The target is Immunity protein 50, from Bacillota.

Target sequence: MWHESLDKNVFISNLYNEIPELKNVRIAQIKIVDEGDRVTLVFDMPYFADKPPKKWIDAGYNTTIVYLDFFDIREINLKTVNNRYKGNIQITKDTDSTFTIFVTGSVEAKIKAGIGMIQSIEGYCNQLE

Starting binder sequence: GFSLRLEFLDADDDEDKWQREELLELAREARQEKDPRRRKALIKALKAYAERLQELGLVRFEIREE

Co-folded model of the target and the binder:
Amino acid sequence: MWHESLDKNVFISNLYNEIPELKNVRIAQIKIVDEGDRVTLVFDMPYFADKPPKKWIDAGYNTTIVYLDFFDIREINLKTVNNRYKGNIQITKDTDSTFTIFVTGSVEAKIKAGIGMIQSIEGYCNQLE
Amino acid sequence: GFSLRLEFLDADDDEDKWQREELLELAREARQEKDPRRRKALIKALKAYAERLQELGLVRFEIREE
Repeated sequence: MWHESLDKNVFISNLYNEIPELKNVRIAQIKIVDEGDRVTLVFDMPYFADKPPKKWIDAGYNTTIVYLDFFDIREINLKTVNNRYKGNIQITKDTDSTFTIFVTGSVEAKIKAGIGMIQSIEGYCNQLE
Repeated sequence: GFSLRLEFLDADDDEDKWQREELLELAREARQEKDPRRRKALIKALKAYAERLQELGLVRFEIREE
């Protein structure tokens, strides 16, 4: 599964009965920072947390959003012809312990990185239903 | 290596406690990493996470690289 090799994966495992595949999810941001040595990938989960924290329930949140950080960037390819990105996200850890991230859909991306982690997981209200 | 000073600020829920534990585990991983390139990247990841927690008012921190 996409989360298993990432650092800081305990919290997401507590939010879901079964962590879903990342198919046709809204991709909110792809940020390239630190002179290209850090990439942040931000996306909605396919559905809201099964076991949301009380403060998310109290706030009326209906969507879970994930911030992934990758460091020690080895490769970035990014192609798009449009906006309002949706896509499939695949994350694998190779035998040399590097991560390969593929994004396919209305945005196409390949990222290779030495370090990958879940930076944060947050709730918010998505007005789209 | 590196040195890390942390002051944990008051937090009352389970999510904040998990974030603190994850910060400490990341610091331990960075200290134990033998490969210099990977260790440098882990220190960057540690700084990024600590900065996020500081923005949330959960920690004050200082990291000094060697």

All structures and binding effects here are computational predictions, with no experimental measurements behind them.

What happens when the binder takes A41P/L42Q/Y49F/R52D in its second helix? A41 rests on the target's D72 and I115, and L42 on I115. Y49 hydrogen-bonds to target K8 and touches M117 and Q119, while R52 pairs with E122. The set is predicted to destabilize the complex severely, and no reliable binding arrangement emerges. Proline may distort the helix and aspartate may repel E122, but these effects cannot be separated.

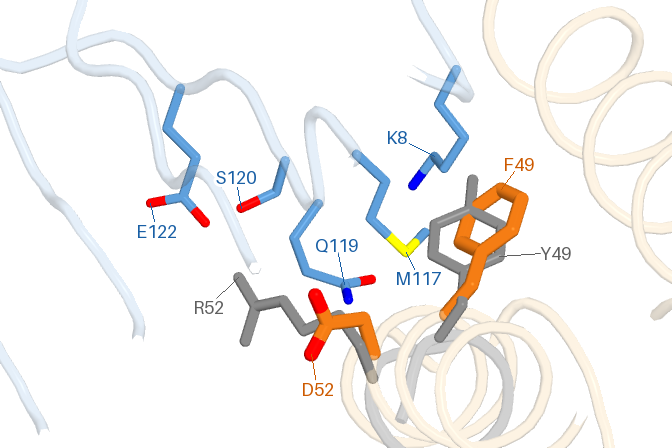
Y49F and R52D near target K8, M117, Q119 and E122, with old side chains gray, new ones orange and target residues blue. The close-ups each come from a single predicted structure, whose polar contacts are dashed; the discussion ignores those that don't recur across predictions.

How does R37P/A48Y fare in the same helix? Binder R37 forms a salt bridge with target D72, close to the like-charged R74, and A48 lies against F71. The pair is predicted to destabilize the complex, leaving its geometry uncertain. Proline cannot keep the salt bridge, and tyrosine may be too bulky beside F71.

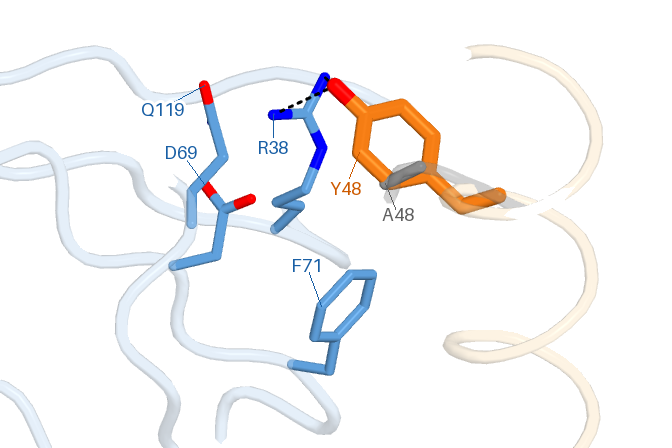
A48Y beside target R38, D69, F71 and Q119.

Does E22D matter, shortening a first-helix side chain that touches target K8? Predicted stability is about unchanged, and the starting design remains the reference. D22 still reaches K8 with the same charge, which probably explains the tolerance.

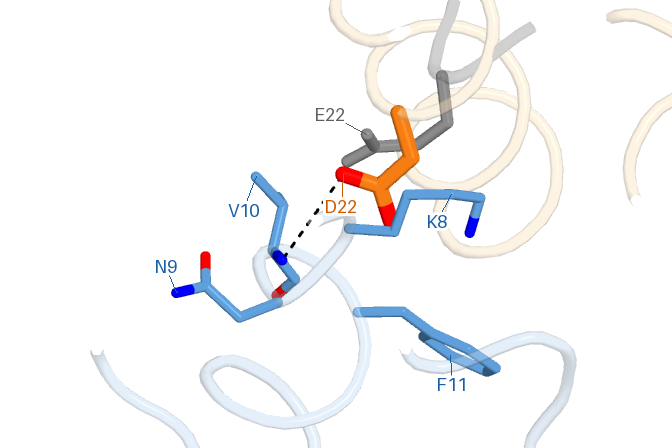
E22D with target K8, N9, V10 and F11.

What about E15L, where the first-helix glutamate touches target F11 and forms a salt bridge with K55? This mutation is predicted to stabilize the complex and enters the reference. L15 nestles against F11, P53 and W56, while binder D16 picks up a salt bridge to K55. Leucine likely suits this nonpolar cluster, and neighboring acids can satisfy the lysine.

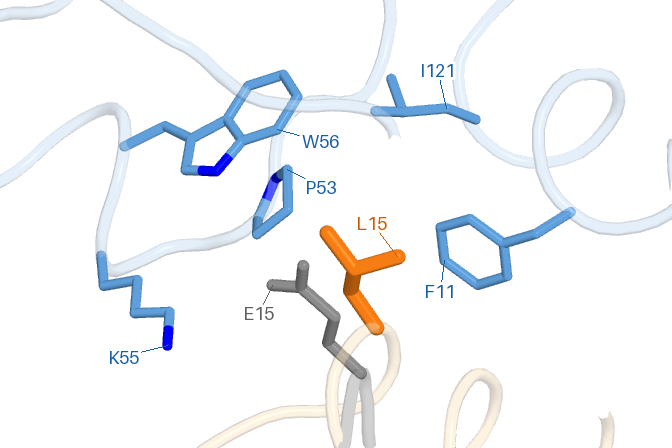
E15L among target F11, P53, K55 and W56.

What follows from Y49K, which replaces a ring now resting on target M117 and Q119? The complex is predicted to gain stability, so K49 is carried forward. The lysine hydrogen-bonds to the backbone of target I118 and Q119. Its flexible chain and amino group plausibly serve the exposed carbonyls of this strand better than a ring does.

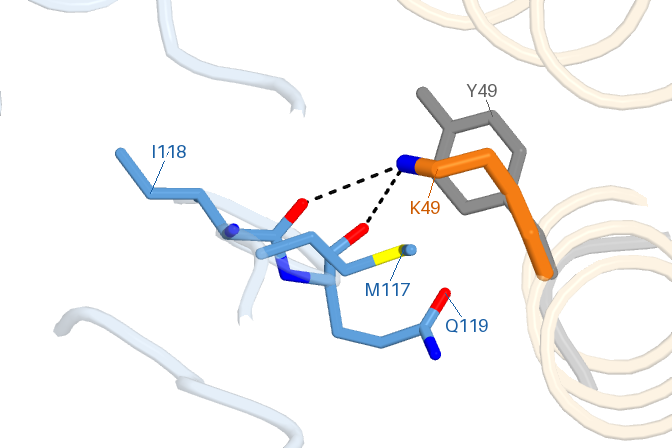
Y49K alongside target M117, I118 and Q119.

Where does L15F/D16K/E22A/A48L lead? Binder L15 sits in the nonpolar cluster, D16 pairs with target K55, E22 contacts K8, N9 and F11, and A48 touches F71. Strong destabilization is predicted for this round. F15 keeps only F11, K16 has no lasting partner, A22 just grazes K8, and L48 touches target R38 as well as F71. Binder D12 and D13 also lose their salt bridges to K55, so disruption around that lysine is one plausible cause.

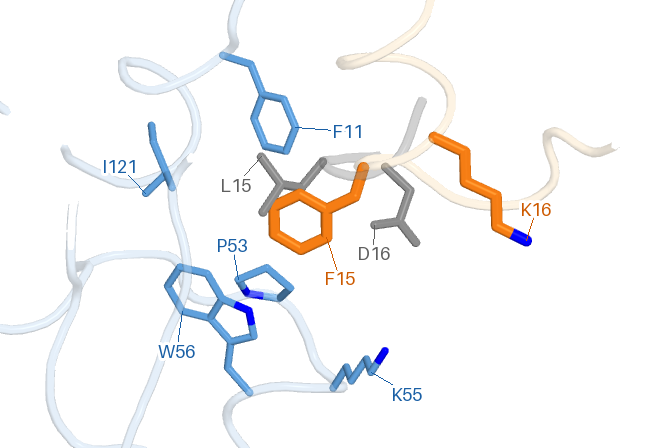
L15F and D16K near target F11, P53, K55 and W56.

And L15E/K49F, which alters both the leucine in that cluster and the lysine bonded to the target backbone? Together they are predicted to destabilize the complex greatly. E15 retains F11 but loses P53 and W56. F49 leans on target K8 and Q119, yet its ring cannot supply the hydrogen bonds. Both losses probably contribute.

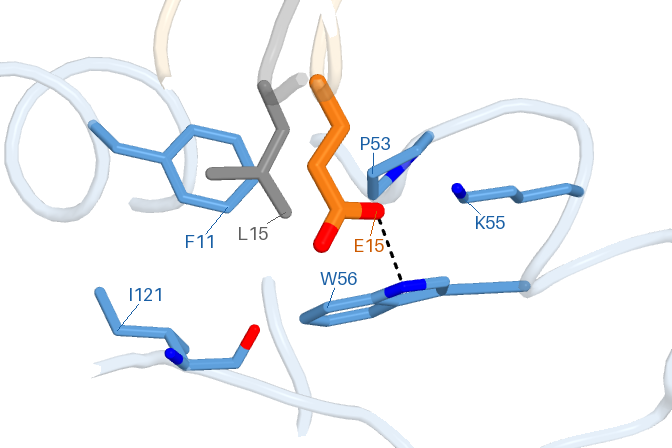
L15E with target F11, P53, K55 and W56.

What does R37Y/R38N do at the start of the second helix? Binder R37 pairs with target D72, and binder R38 with D7, while also bonding to the G114 backbone. The prediction is a less stable complex. Y37 hydrogen-bonds to D72, but N38 finds no consistent contact. Trading two salt bridges for a neutral hydrogen bond is the likely cost.

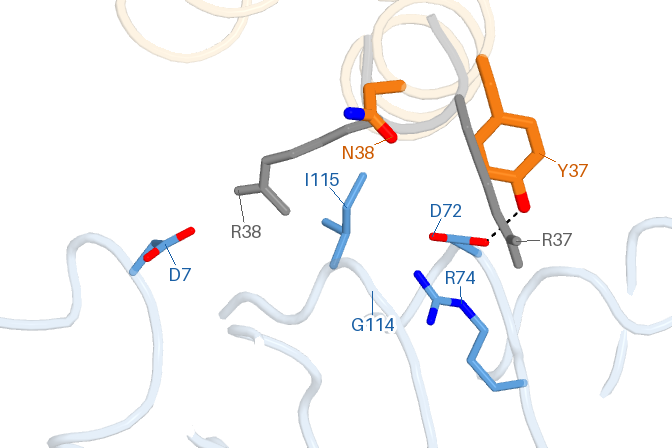
R37Y and R38N near target D7, D72, R74 and G114.

How does the binder respond to L15F/A41R/A45L/R52Y? L15 occupies the nonpolar cluster, A41 touches target I115, A45 meets F71 and M117, and R52 contacts Q119 and E122. The combination is predicted to be highly destabilizing, with no trustworthy placement on the target. Enlarging two interface alanines could hold the helix away, though no single mutation can be blamed.

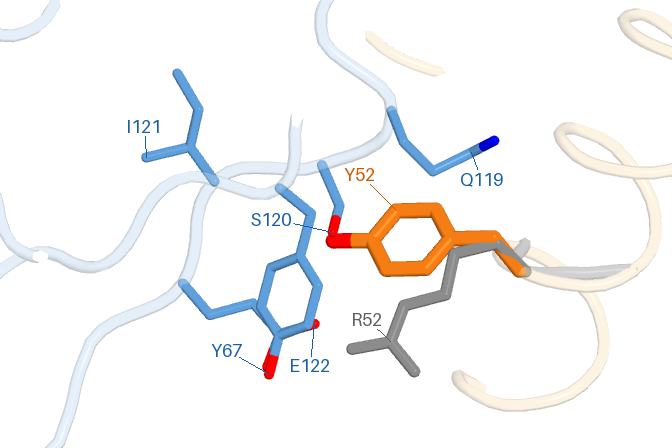
R52Y laid onto the earlier design's pose, near target Y67, Q119, S120 and E122.

What does A45L do alone, at the binder alanine facing target F71 and M117? It is predicted to destabilize the complex sharply. L45 touches the same two residues, so the contacts offer little explanation. The space may simply fit a methyl group better than a branched chain.

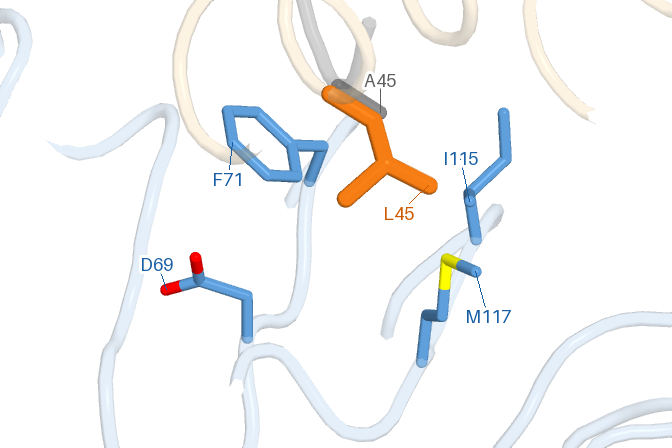
A45L among target D69, F71, I115 and M117.

What comes of S3T/Q19Y/E21D/E29Q? Binder S3, in a strand, and E21, in the first helix, have no stable target contacts. In that helix, Q19 touches target F11 and E29 pairs with K8. This set is predicted to stabilize the complex, and all four mutations join the reference. Y19 lies on target S120 and hydrogen-bonds to the I121 backbone, while T3, D21 and Q29 make no persistent contact. Elsewhere, binder D14 reaches F11 and W18 reaches I118, though L15 leaves P53. Tyrosine's hold on the strand is an appealing explanation, but it is never tested alone.

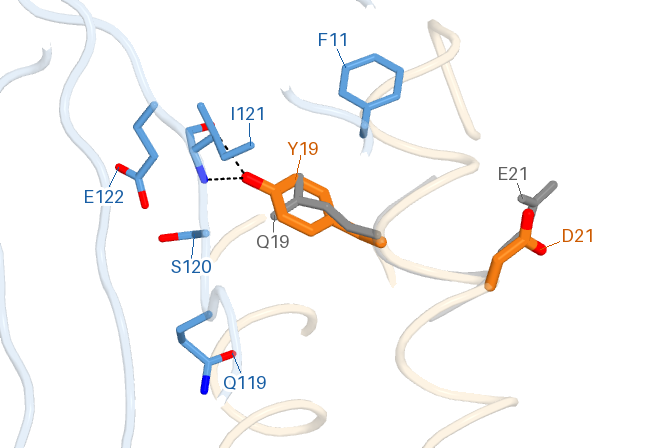
Q19Y and E21D near target F11, S120 and I121.

What is the effect of L42E/A48L, at binder residues touching target I115 and F71, respectively? A large loss of stability is predicted. E42 stays against I115, and L48 again meets target R38 and F71. A charge beside a nonpolar side chain may be costly, as may extra bulk at position 48.

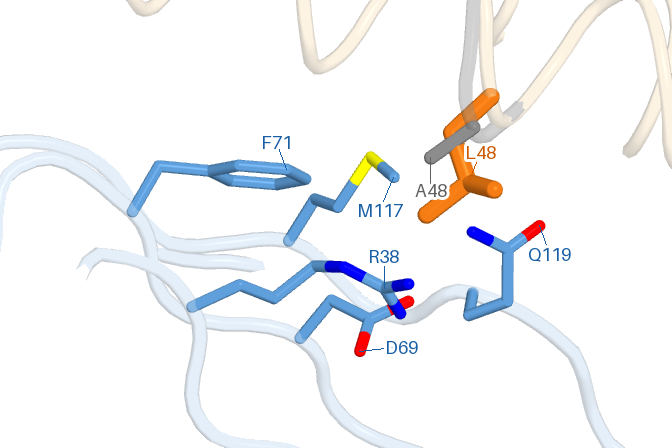
A48L beside target R38, D69, F71 and M117.

Consider D14I: what happens when the first-helix aspartate touching target F11 becomes nonpolar? The mutation is predicted to destabilize the complex substantially. I14 loses F11 and only brushes target N14, while binder K49 no longer lies against M117 and Q119. Isoleucine's branched shape may fit poorly near the start of the helix and shift the binder.

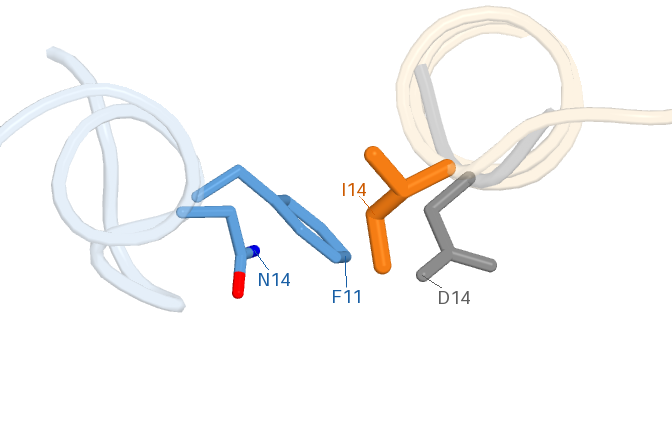
D14I with target F11 and N14.

How about D14P/E22Q/E25D/R52N? Binder D14 touches target F11, E22 now sits near the like-charged D7, E25 has no regular partner, and R52 contacts Q119 and E122. Stability is predicted to stay about level, and the reference stands. P14 keeps F11, and D25 remains unengaged. Q22 hydrogen-bonds to target D7 and the I118 backbone, and N52 to Q119. These gains may be offset by losing the E122 salt bridge and L15's contact with W56.

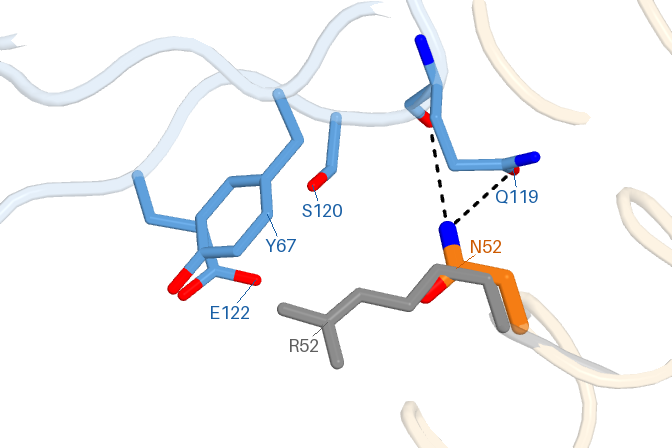
R52N near target Y67, Q119, S120 and E122.

What does R52N/L56K bring to the second helix? Binder R52 touches target Q119 and pairs with E122, which L56 only skims. The pair is predicted to stabilize the complex and becomes part of the reference. N52 hydrogen-bonds to Q119, including its backbone, and to S120, while K56 takes over the salt bridge to E122. This division of labor seems to add hydrogen bonds without sacrificing the charge pair, although neither mutation is tested alone.

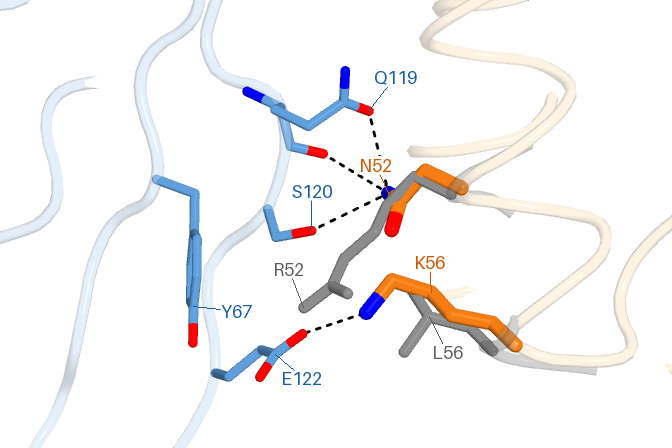
R52N and L56K with target Q119, S120 and E122.

What of E22N, which neutralizes the binder glutamate near target D7? It is predicted to destabilize the complex and is not kept. N22 hydrogen-bonds to D7, while binder R38 loses contact with I115. The local contacts do not explain this result, since repulsion has apparently given way to a hydrogen bond.

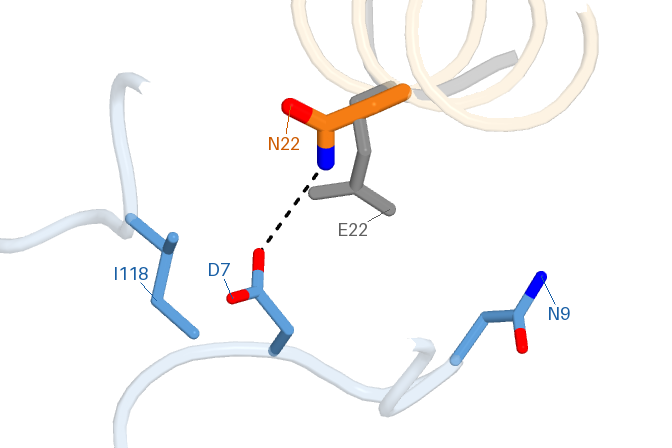
E22N near target D7, N9 and I118.

The best design overall carries S3T/E15L/Q19Y/E21D/E29Q/Y49K/R52N/L56K. It is predicted to form a far more stable complex than the starting binder, with a confidently modelled interface.

Final binder sequence: GFTLRLEFLDADDDLDKWYRDELLELARQARQEKDPRRRKALIKALKAKAENLQEKGLVRFEIREE

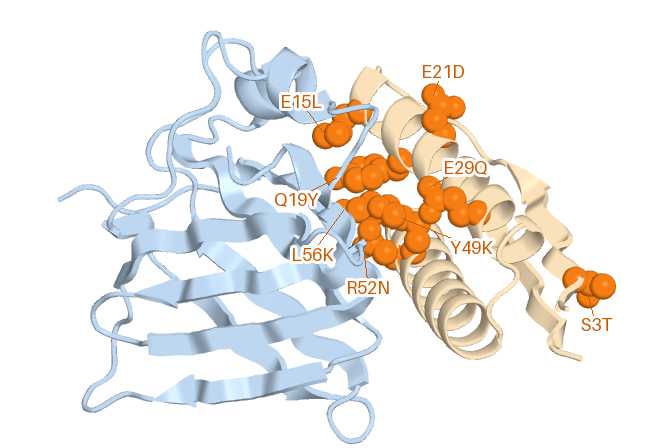
The final complex, with the target pale blue, the binder pale orange and side chains that differ from the start as orange spheres.

So what does this target want from a binder? Along the first helix, the predictions favor leucine at 15 against target F11, with D14 and W18 also touching that ring and acids at 12 and 16 facing K55. Tyrosine at 19 reaches target S120 and I121. Along the second helix, they favor arginines at 37 and 38, nonpolar L42 on target I115, and small alanines at 41, 45 and 48. Binder K44, never varied, pairs with target D34 and D37. The target strand from I118 to E122 suits hydrogen-bond donors and a positive charge, supplied by K49, N52 and K56.

The predictions argue against leucine at 45, isoleucine at 14, asparagine at 22 and glutamate at 15. Less directly, because these mutations come only in groups, they discourage proline in the second helix, bulk at 48, phenylalanine at 15 or 49, negative charge at 42 and positive charge at 16.